Nanobody changes against the SWIB/MDM2 domain of Arabidopsis At5g08430

An arginine on a helix, offering both a charged tip and a long stem to pack against, marked the site on the SWIB/MDM2 domain of the uncharacterized Arabidopsis thaliana protein At5g08430. All structures and outcomes here were computed, and none was confirmed by experiment.

Target sequence: RFEFVGWGSRQLIEFLHSLGKDTSEMISRYDVSDTIAKYISKEGLLDPSNKKKVVCDKRLVLLFGTRTIFRMKVYDLLEKHYKE

Starting nanobody, numbered sequentially along the chain: EVQLLESGGGLVQPGGSLRLSCAASGFTFSESSMYWVRQAPGKGPEWVSTIGGSGGRTYYADSVKGRFTISRDNSKNTLYLQMNSLRAEDTAVYYCAKDSLGSLFYPEDYRGQGTLVTVSS

This is the structural model for those sequences.
């Protein structure tokens, strides 16, 4: 369903490149999830009325395909973006 | 160790202004959303304002919009709350708090000891 670029979906690789990450070798699932969590906090994307929810900006909508996600689902939402 | 220390509280007359500060240490300040919560005597905590780590997004409770301004200086690891047009109902202990997004599981937020703001004639 996704187009893959090496070890990750195009959407994931482009997101990581936009943050200056080197994707020539596979980045661990933990490190990818940590990168996204730090992005959410740096950009202030937590819903102030419900800190379990992330209000996605343009970059995260391109990655996840929705405007709102639960922060605890980020790891699971990323699983389909890894080739293997 | 995460440490947050609020200061700048005091006694002020209605219509007055105060600027609260929160000195932060023990984490990468510029990567963390920060927020203010207040607790009036005999009441539960009330969210006041939030600012993203980069400072690009700010949010305010309706009760303080137009009167309070949240800001941060990432070079000094300091969070601020400028409070103008103060009212008696703003009387509370004000806490600064840090979002804990280093884990995607339910991390506990950190908060300081608070600084008392009293608005009275």
């Amino acid at each position: 369903r996704f187009e893959f670029v090496g070890w990750g979906s195009r959407q994931l690789i482009e997101f990581l490149h936009s943050l200056g990450k080197d994707t020539s070798e596979m980045i661990s699932r933990y490190d990818v999830s940590d990168t996204i969590a730090k992005y959410i906090s740096k950009e202030g994307l937590l819903d102030p009325s419900n800190k379990k929810k992330v209000v996605c900006d343009k970059r995260l909508v391109l990655l996840f395909g929705t405007r709102t996600i639960f922060r605890m689902k980020v790891y699971d939402l990323l699983e389909k973006h890894y080739k293997e | 160790e995460v440490q947050l220390l609020e200061s700048g509280g005091g006694l002020v007359q209605p219509g007055g202004s105060l600027r609260l500060s929160c000195a932060a240490s023990g984490f990468t300040f510029s990567e963390s959303s920060m927020y203010w919560v207040r607790q009036a005597p005999g009441k539960g905590p009330e969210w006041v304002s939030t600012i993203g780590g980069s400072g690009g997004r700010t949010y305010y409770a309706d009760s303080v919009k137009g009167r309070f301004t949240i800001s941060r200086d990432n070079s000094k690891n300091t969070l601020y709350l400028q409070m103008n047009s103060l009212r008696a109902e703003d009387t509370a202990v004000y806490y600064c708090a840090k979002d804990s997004l280093g884990s995607l599981f339910y991390p506990e937020d950190y908060r300081g000891q608070g600084t008392l703001v009293t608005v009275s004639s």

Step 1 was E31Q+S33K+S100I+L104I. In CDR1, E31 and S33 had hydrogen-bonded to target S41, E31 also to K42; in CDR3, S100 had bonded to target R71, and L104 had rested on target S33, A37 and V74. Predicted affinity fell sharply. No reliable pose emerged, and no single change could be blamed.

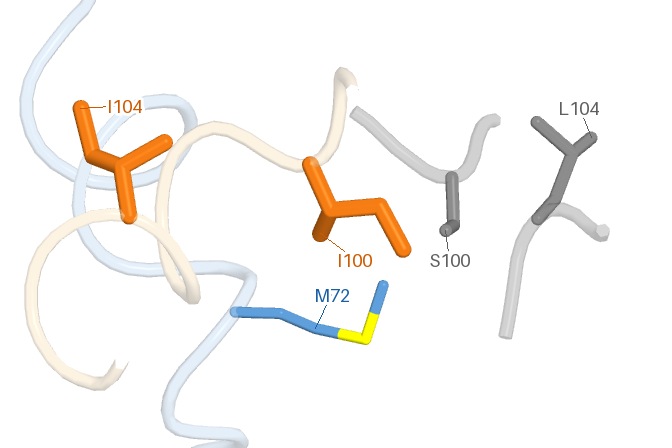
L104I and S100I near target M72, with the old binder laid onto the new pose, old side chains gray, new ones orange and target residues blue. Only one of the repeated predictions is pictured each time, with dashes for its possible hydrogen bonds; the text counts only contacts that most of the models share.

Step 2 tried S33Q+Y35Q+D99I+L104V. The old residues had met, respectively, target S41, K51, L46 and the patch around A37. Predicted affinity held level, and the starting design stayed. Q33 reached the backbone of target L46, while Q35 and V104 made no lasting contact, so gains and losses may have cancelled.

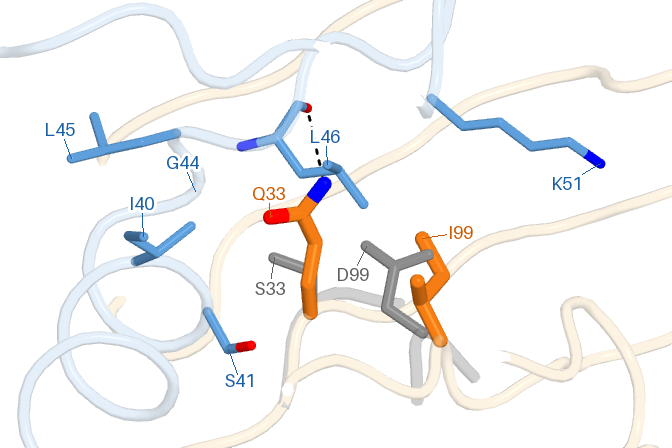
S33Q and D99I with target S41, G44, L46 and K51.

Step 3 made S33A+G52S+D99N+S103N. Binder S33 had bonded to target S41 and D99 had lain against target L46, while G52 and S103 only grazed the surface. Predicted affinity rose, and all four changes were carried forward. A33 paired backbone to backbone with target S41 and K42, S52 packed against target E43, and E31 gained a salt bridge to target K42. A closer fit around this helix end may have helped, though no change was isolated.

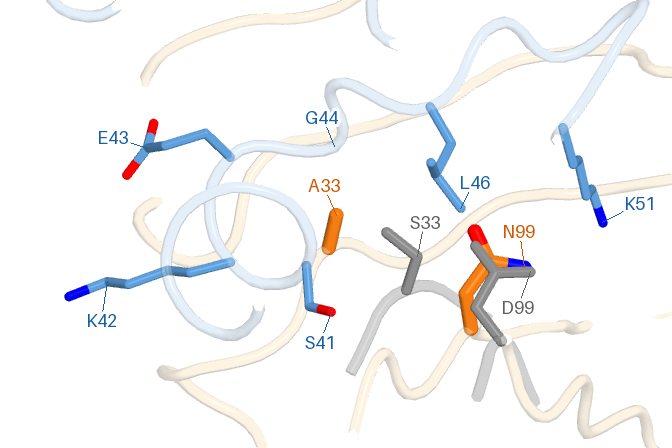
S33A and D99N with target S41, K42, L46 and K51.

Step 4 was S30D, at a position that brushed target K42. The calculation was indifferent, and the change was dropped. D30 remained marginal, probably too distant to exploit the lysine's charge.

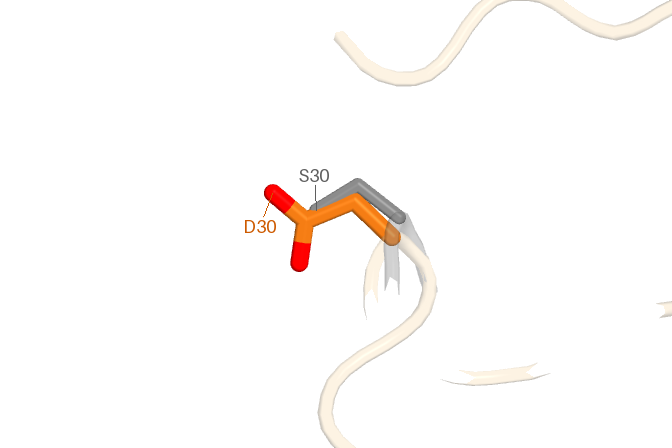
S30D, with no target residue near enough to draw.

Step 5 combined A33E+L101T. A33 had bonded to the target backbone, and L101 had nestled against target A37, I40 and R71. The calculation strongly disfavored the pair and could not place the nanobody reliably. Crowding a charge against the helix or shrinking a hydrophobic contact could each have been responsible.

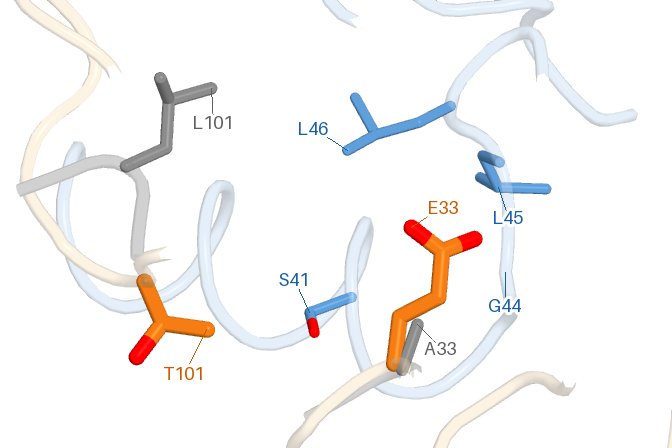
A33E and L101T with target S41, G44, L45 and L46, the old binder laid onto the new pose.

Step 6 tried S32E+G53N. S32 had skimmed target S41 and K42, and G53 had shared a backbone hydrogen bond with that lysine. Predicted affinity decreased. The pose was too uncertain for contacts to explain why.

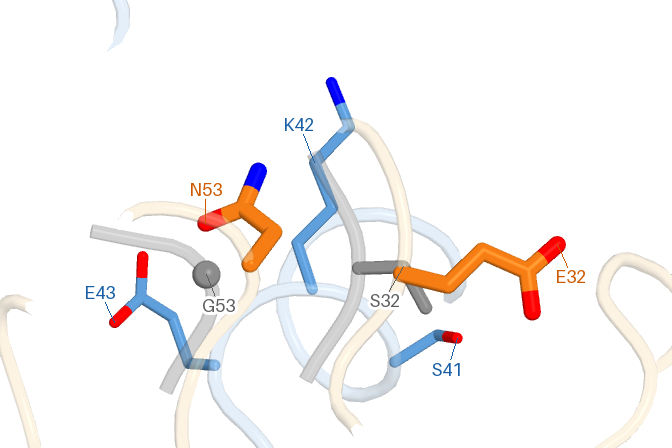
G53N and S32E with target S41, K42 and E43.

Step 7 made S32Y+F105D. S32 had lain loosely beside target S41 and K42, while F105 had packed against target M72 and bonded through its backbone to R71. Predicted affinity increased, making this the best design so far. D105 kept the M72 contact and hydrogen-bonded to target Y75, which L104 now also touched; Y32 stayed peripheral. The new contacts with the tyrosine were a plausible cause, but the two changes were not separated.

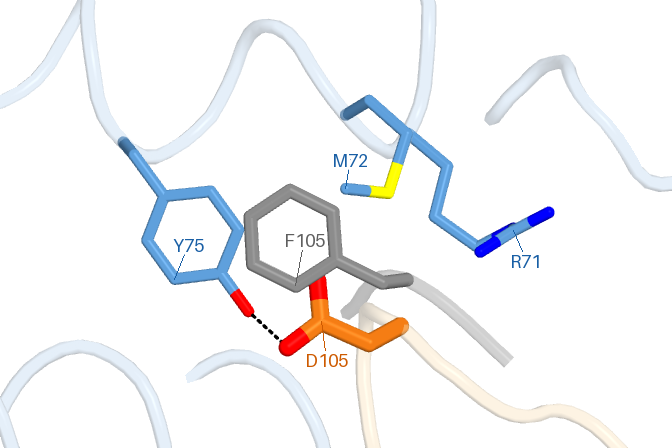
F105D with target R71, M72 and Y75.

Step 8 was L104F alone. The leucine had sat among target S33, A37, R71, V74 and Y75. Predicted affinity fell steeply. No dependable pose remained, suggesting that a rigid ring at this position fitted poorly between the two helices.

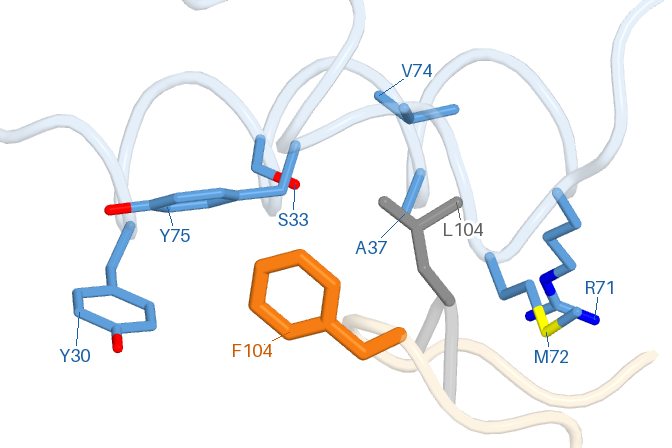
L104F with target S33, A37, R71, V74 and Y75.

Step 9 paired G102L+L104Y. G102 had just reached target D34, and L104 had filled the patch between the helices. The pair was heavily disfavored by the calculation. The placement was uncertain; another ring at 104 was suspect, although replacing a flexible glycine might also have distorted CDR3.

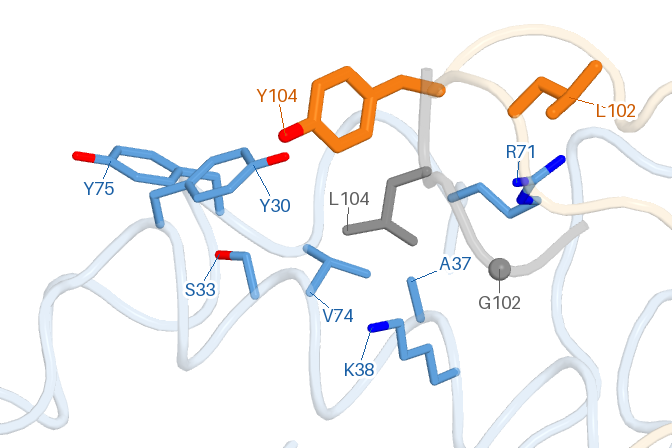
L104Y and G102L with target S33, A37, K38, V74 and Y75.

Step 10 tried S100R+L104F+P107L+E108L. S100 had grazed target S41, L104 had occupied its patch, P107 had leaned on target R71, and E108 had no regular partner. Predicted affinity decreased greatly. No trustworthy pose was found, and L104F, already damaging alone, could have masked the other effects.

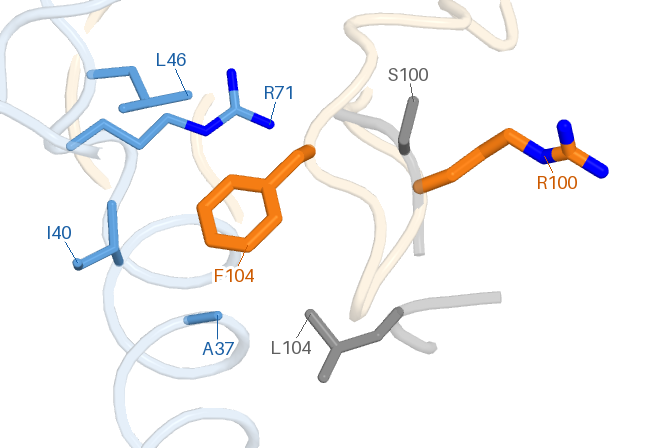
L104F and S100R with target A37, I40, L46 and R71, the old binder laid onto the new pose.

Step 11 made A33Q+R57N+N99V+D105Q. A33 had bonded to target S41, R57 had formed salt bridges with target E43 and D57, N99 had brushed target S41 and L46, and D105 had bonded to target Y75. A large fall in predicted affinity followed. The pose was unresolved, perhaps because several polar contacts were disturbed together.

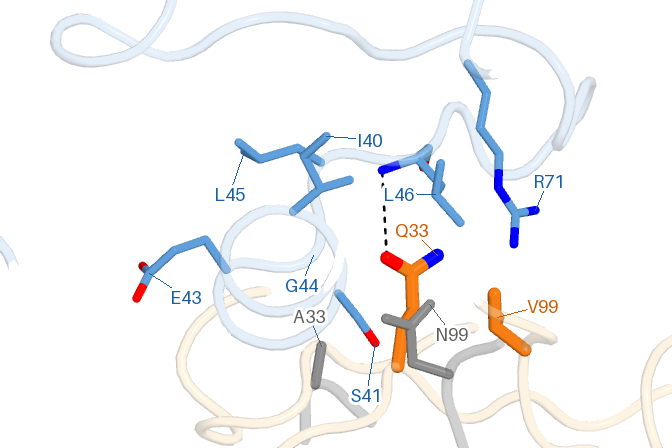
A33Q and N99V with target S41, E43, G44 and L46.

Step 12 was P107L alone, replacing the proline that lay against target R71. Predicted affinity rose sharply, and the change was kept. L107 packed against target K51 instead. Leucine may have suited the lysine's hydrocarbon stem, or losing proline may have relaxed the loop. Its companions in step 10 had hidden this benefit.

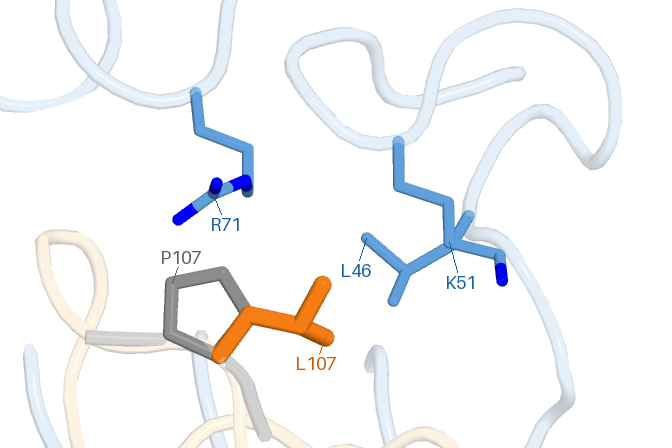
P107L with target L46, K51 and R71.

Step 13 tried A33Q, where alanine had paired with the backbone of target S41. The calculation strongly disfavored it. No convincing pose formed, possibly for lack of room. Glutamine had been tolerated here in step 2, when binder positions 35 and 99 also differed, so any size limit seemed to depend on its surroundings.

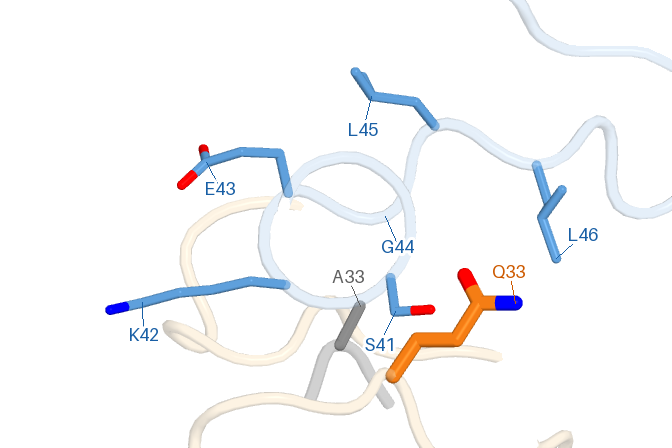
A33Q with target S41, K42, G44 and L46.

Step 14 combined S30Y+Y59F+L104Q+D105W. S30 had skimmed target K42, Y59 had bonded to the backbone of target E43, L104 had covered the patch between the helices, and D105 had met target M72 and Y75. Predicted affinity was about unchanged, and the best design so far stood. F59 lost the hydrogen bond and Q104 disengaged, but W105 bonded to target S33 and packed against target I36, A37, I40, R71 and V74. Tryptophan apparently took over the leucine's role from the next position.

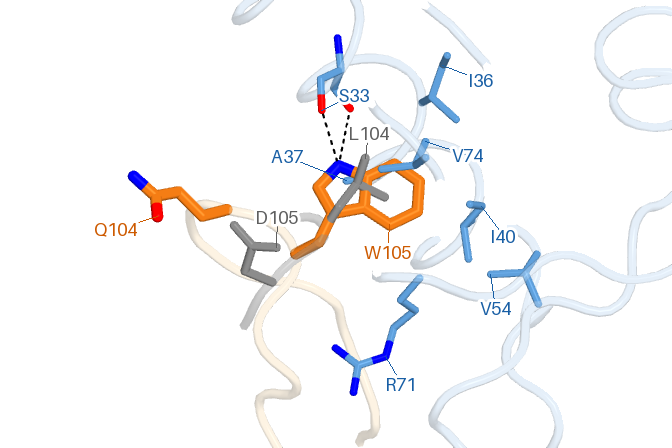
D105W and L104Q with target S33, I36, A37, I40, R71 and V74.

Step 15 made Y32S+G53S+N99L+D105F. Y32 had by now packed against target S41, while G53, N99 and D105 had hydrogen-bonded to target K42, K51 and Y75, respectively. Predicted affinity fell slightly. L99 lay against target L46, P48 and K51, and S53 kept the backbone pairing. The hydrogen bonds to target K51 and Y75 and the salt bridge from binder E31 were lost, perhaps just outweighing the added packing.

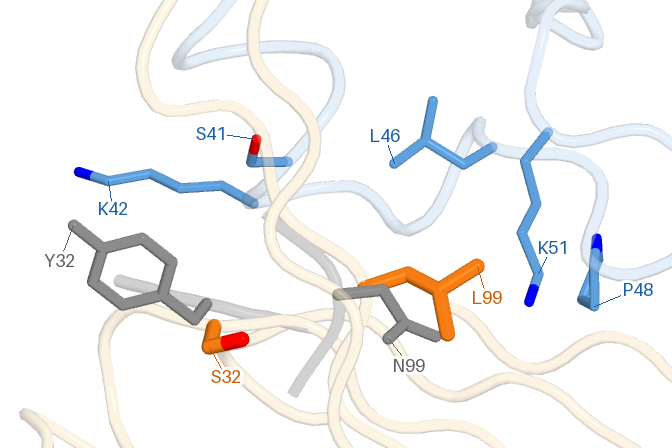
N99L and Y32S with target S41, K42, L46, P48 and K51.

Step 16 was D105T, replacing the aspartate that met target M72 and Y75. The calculation showed no clear preference, so aspartate stayed. T105 touched only M72, and L104 also lost Y75, suggesting that the tyrosine contacts mattered less than step 7 had implied.

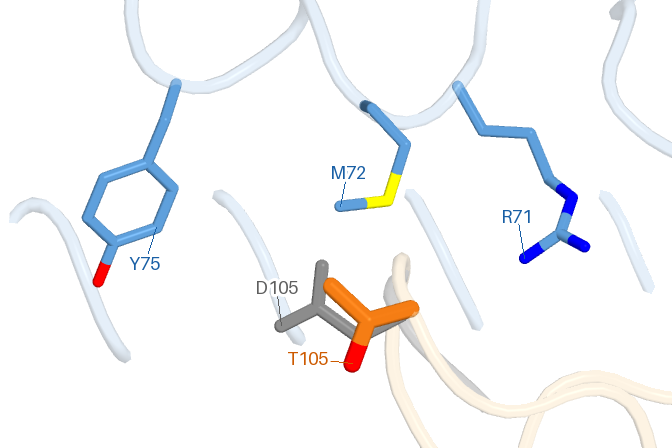
D105T with target R71, M72 and Y75.

Step 17 tried S100N+L101Y+L104Y+D105M. S100 had grazed target S41, L101 had packed against target A37, I40, L46 and R71, and L104 and D105 had covered the adjoining surface out to target Y75. Predicted affinity decreased sharply. Y101 kept the leucine's partners, but Y104 shifted to target Y30 and S33, M105 lost contact, and A33 lost its bond to target S41. A ring at 104 again seemed a likely contributor.

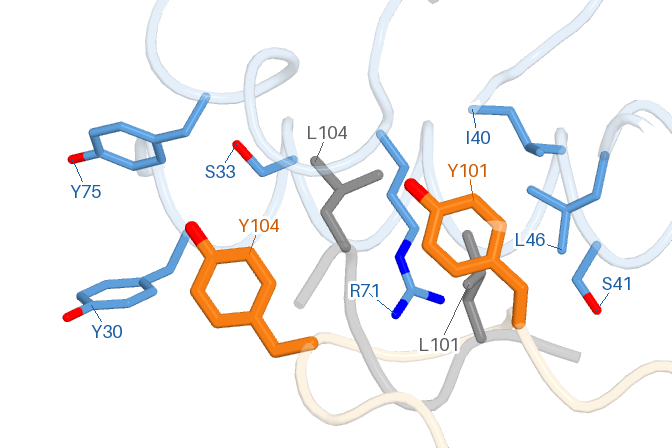
L101Y and L104Y with target Y30, S33, I40, L46 and R71.

The overall best design came from step 12 and carried S32Y+S33A+G52S+D99N+S103N+F105D+P107L. Its modelled interface was confident, and its predicted affinity was far above that of the start.

Final sequence: EVQLLESGGGLVQPGGSLRLSCAASGFTFSEYAMYWVRQAPGKGPEWVSTISGSGGRTYYADSVKGRFTISRDNSKNTLYLQMNSLRAEDTAVYYCAKNSLGNLDYLEDYRGQGTLVTVSS

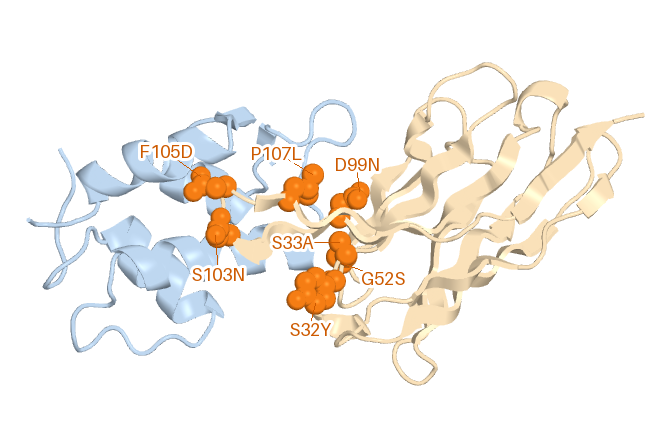
The whole final complex, with the target pale blue, the binder pale orange and side chains that differ from the start as orange spheres.

Against this target, the predictions favored hydrophobic CDR3 side chains: L101 on target A37, I40, L46 and R71, L104 on target S33, A37, V74 and Y75, and L107 on target K51, the only gain traced to a single change. Around them, the favored design used small residues at binder 33 and 53 to pair with the backbone of target S41 and K42. It also matched binder E31 with target K42, R57 with target E43 and D57, and N99 with target K51, although these pairs were not tested singly. Binder positions 30 and 105 were more permissive. The predictions argued against enlarging A33 on its own and against aromatic rings at 104, while giving up that leucine's contacts was tolerated only where new ones appeared, as with W105.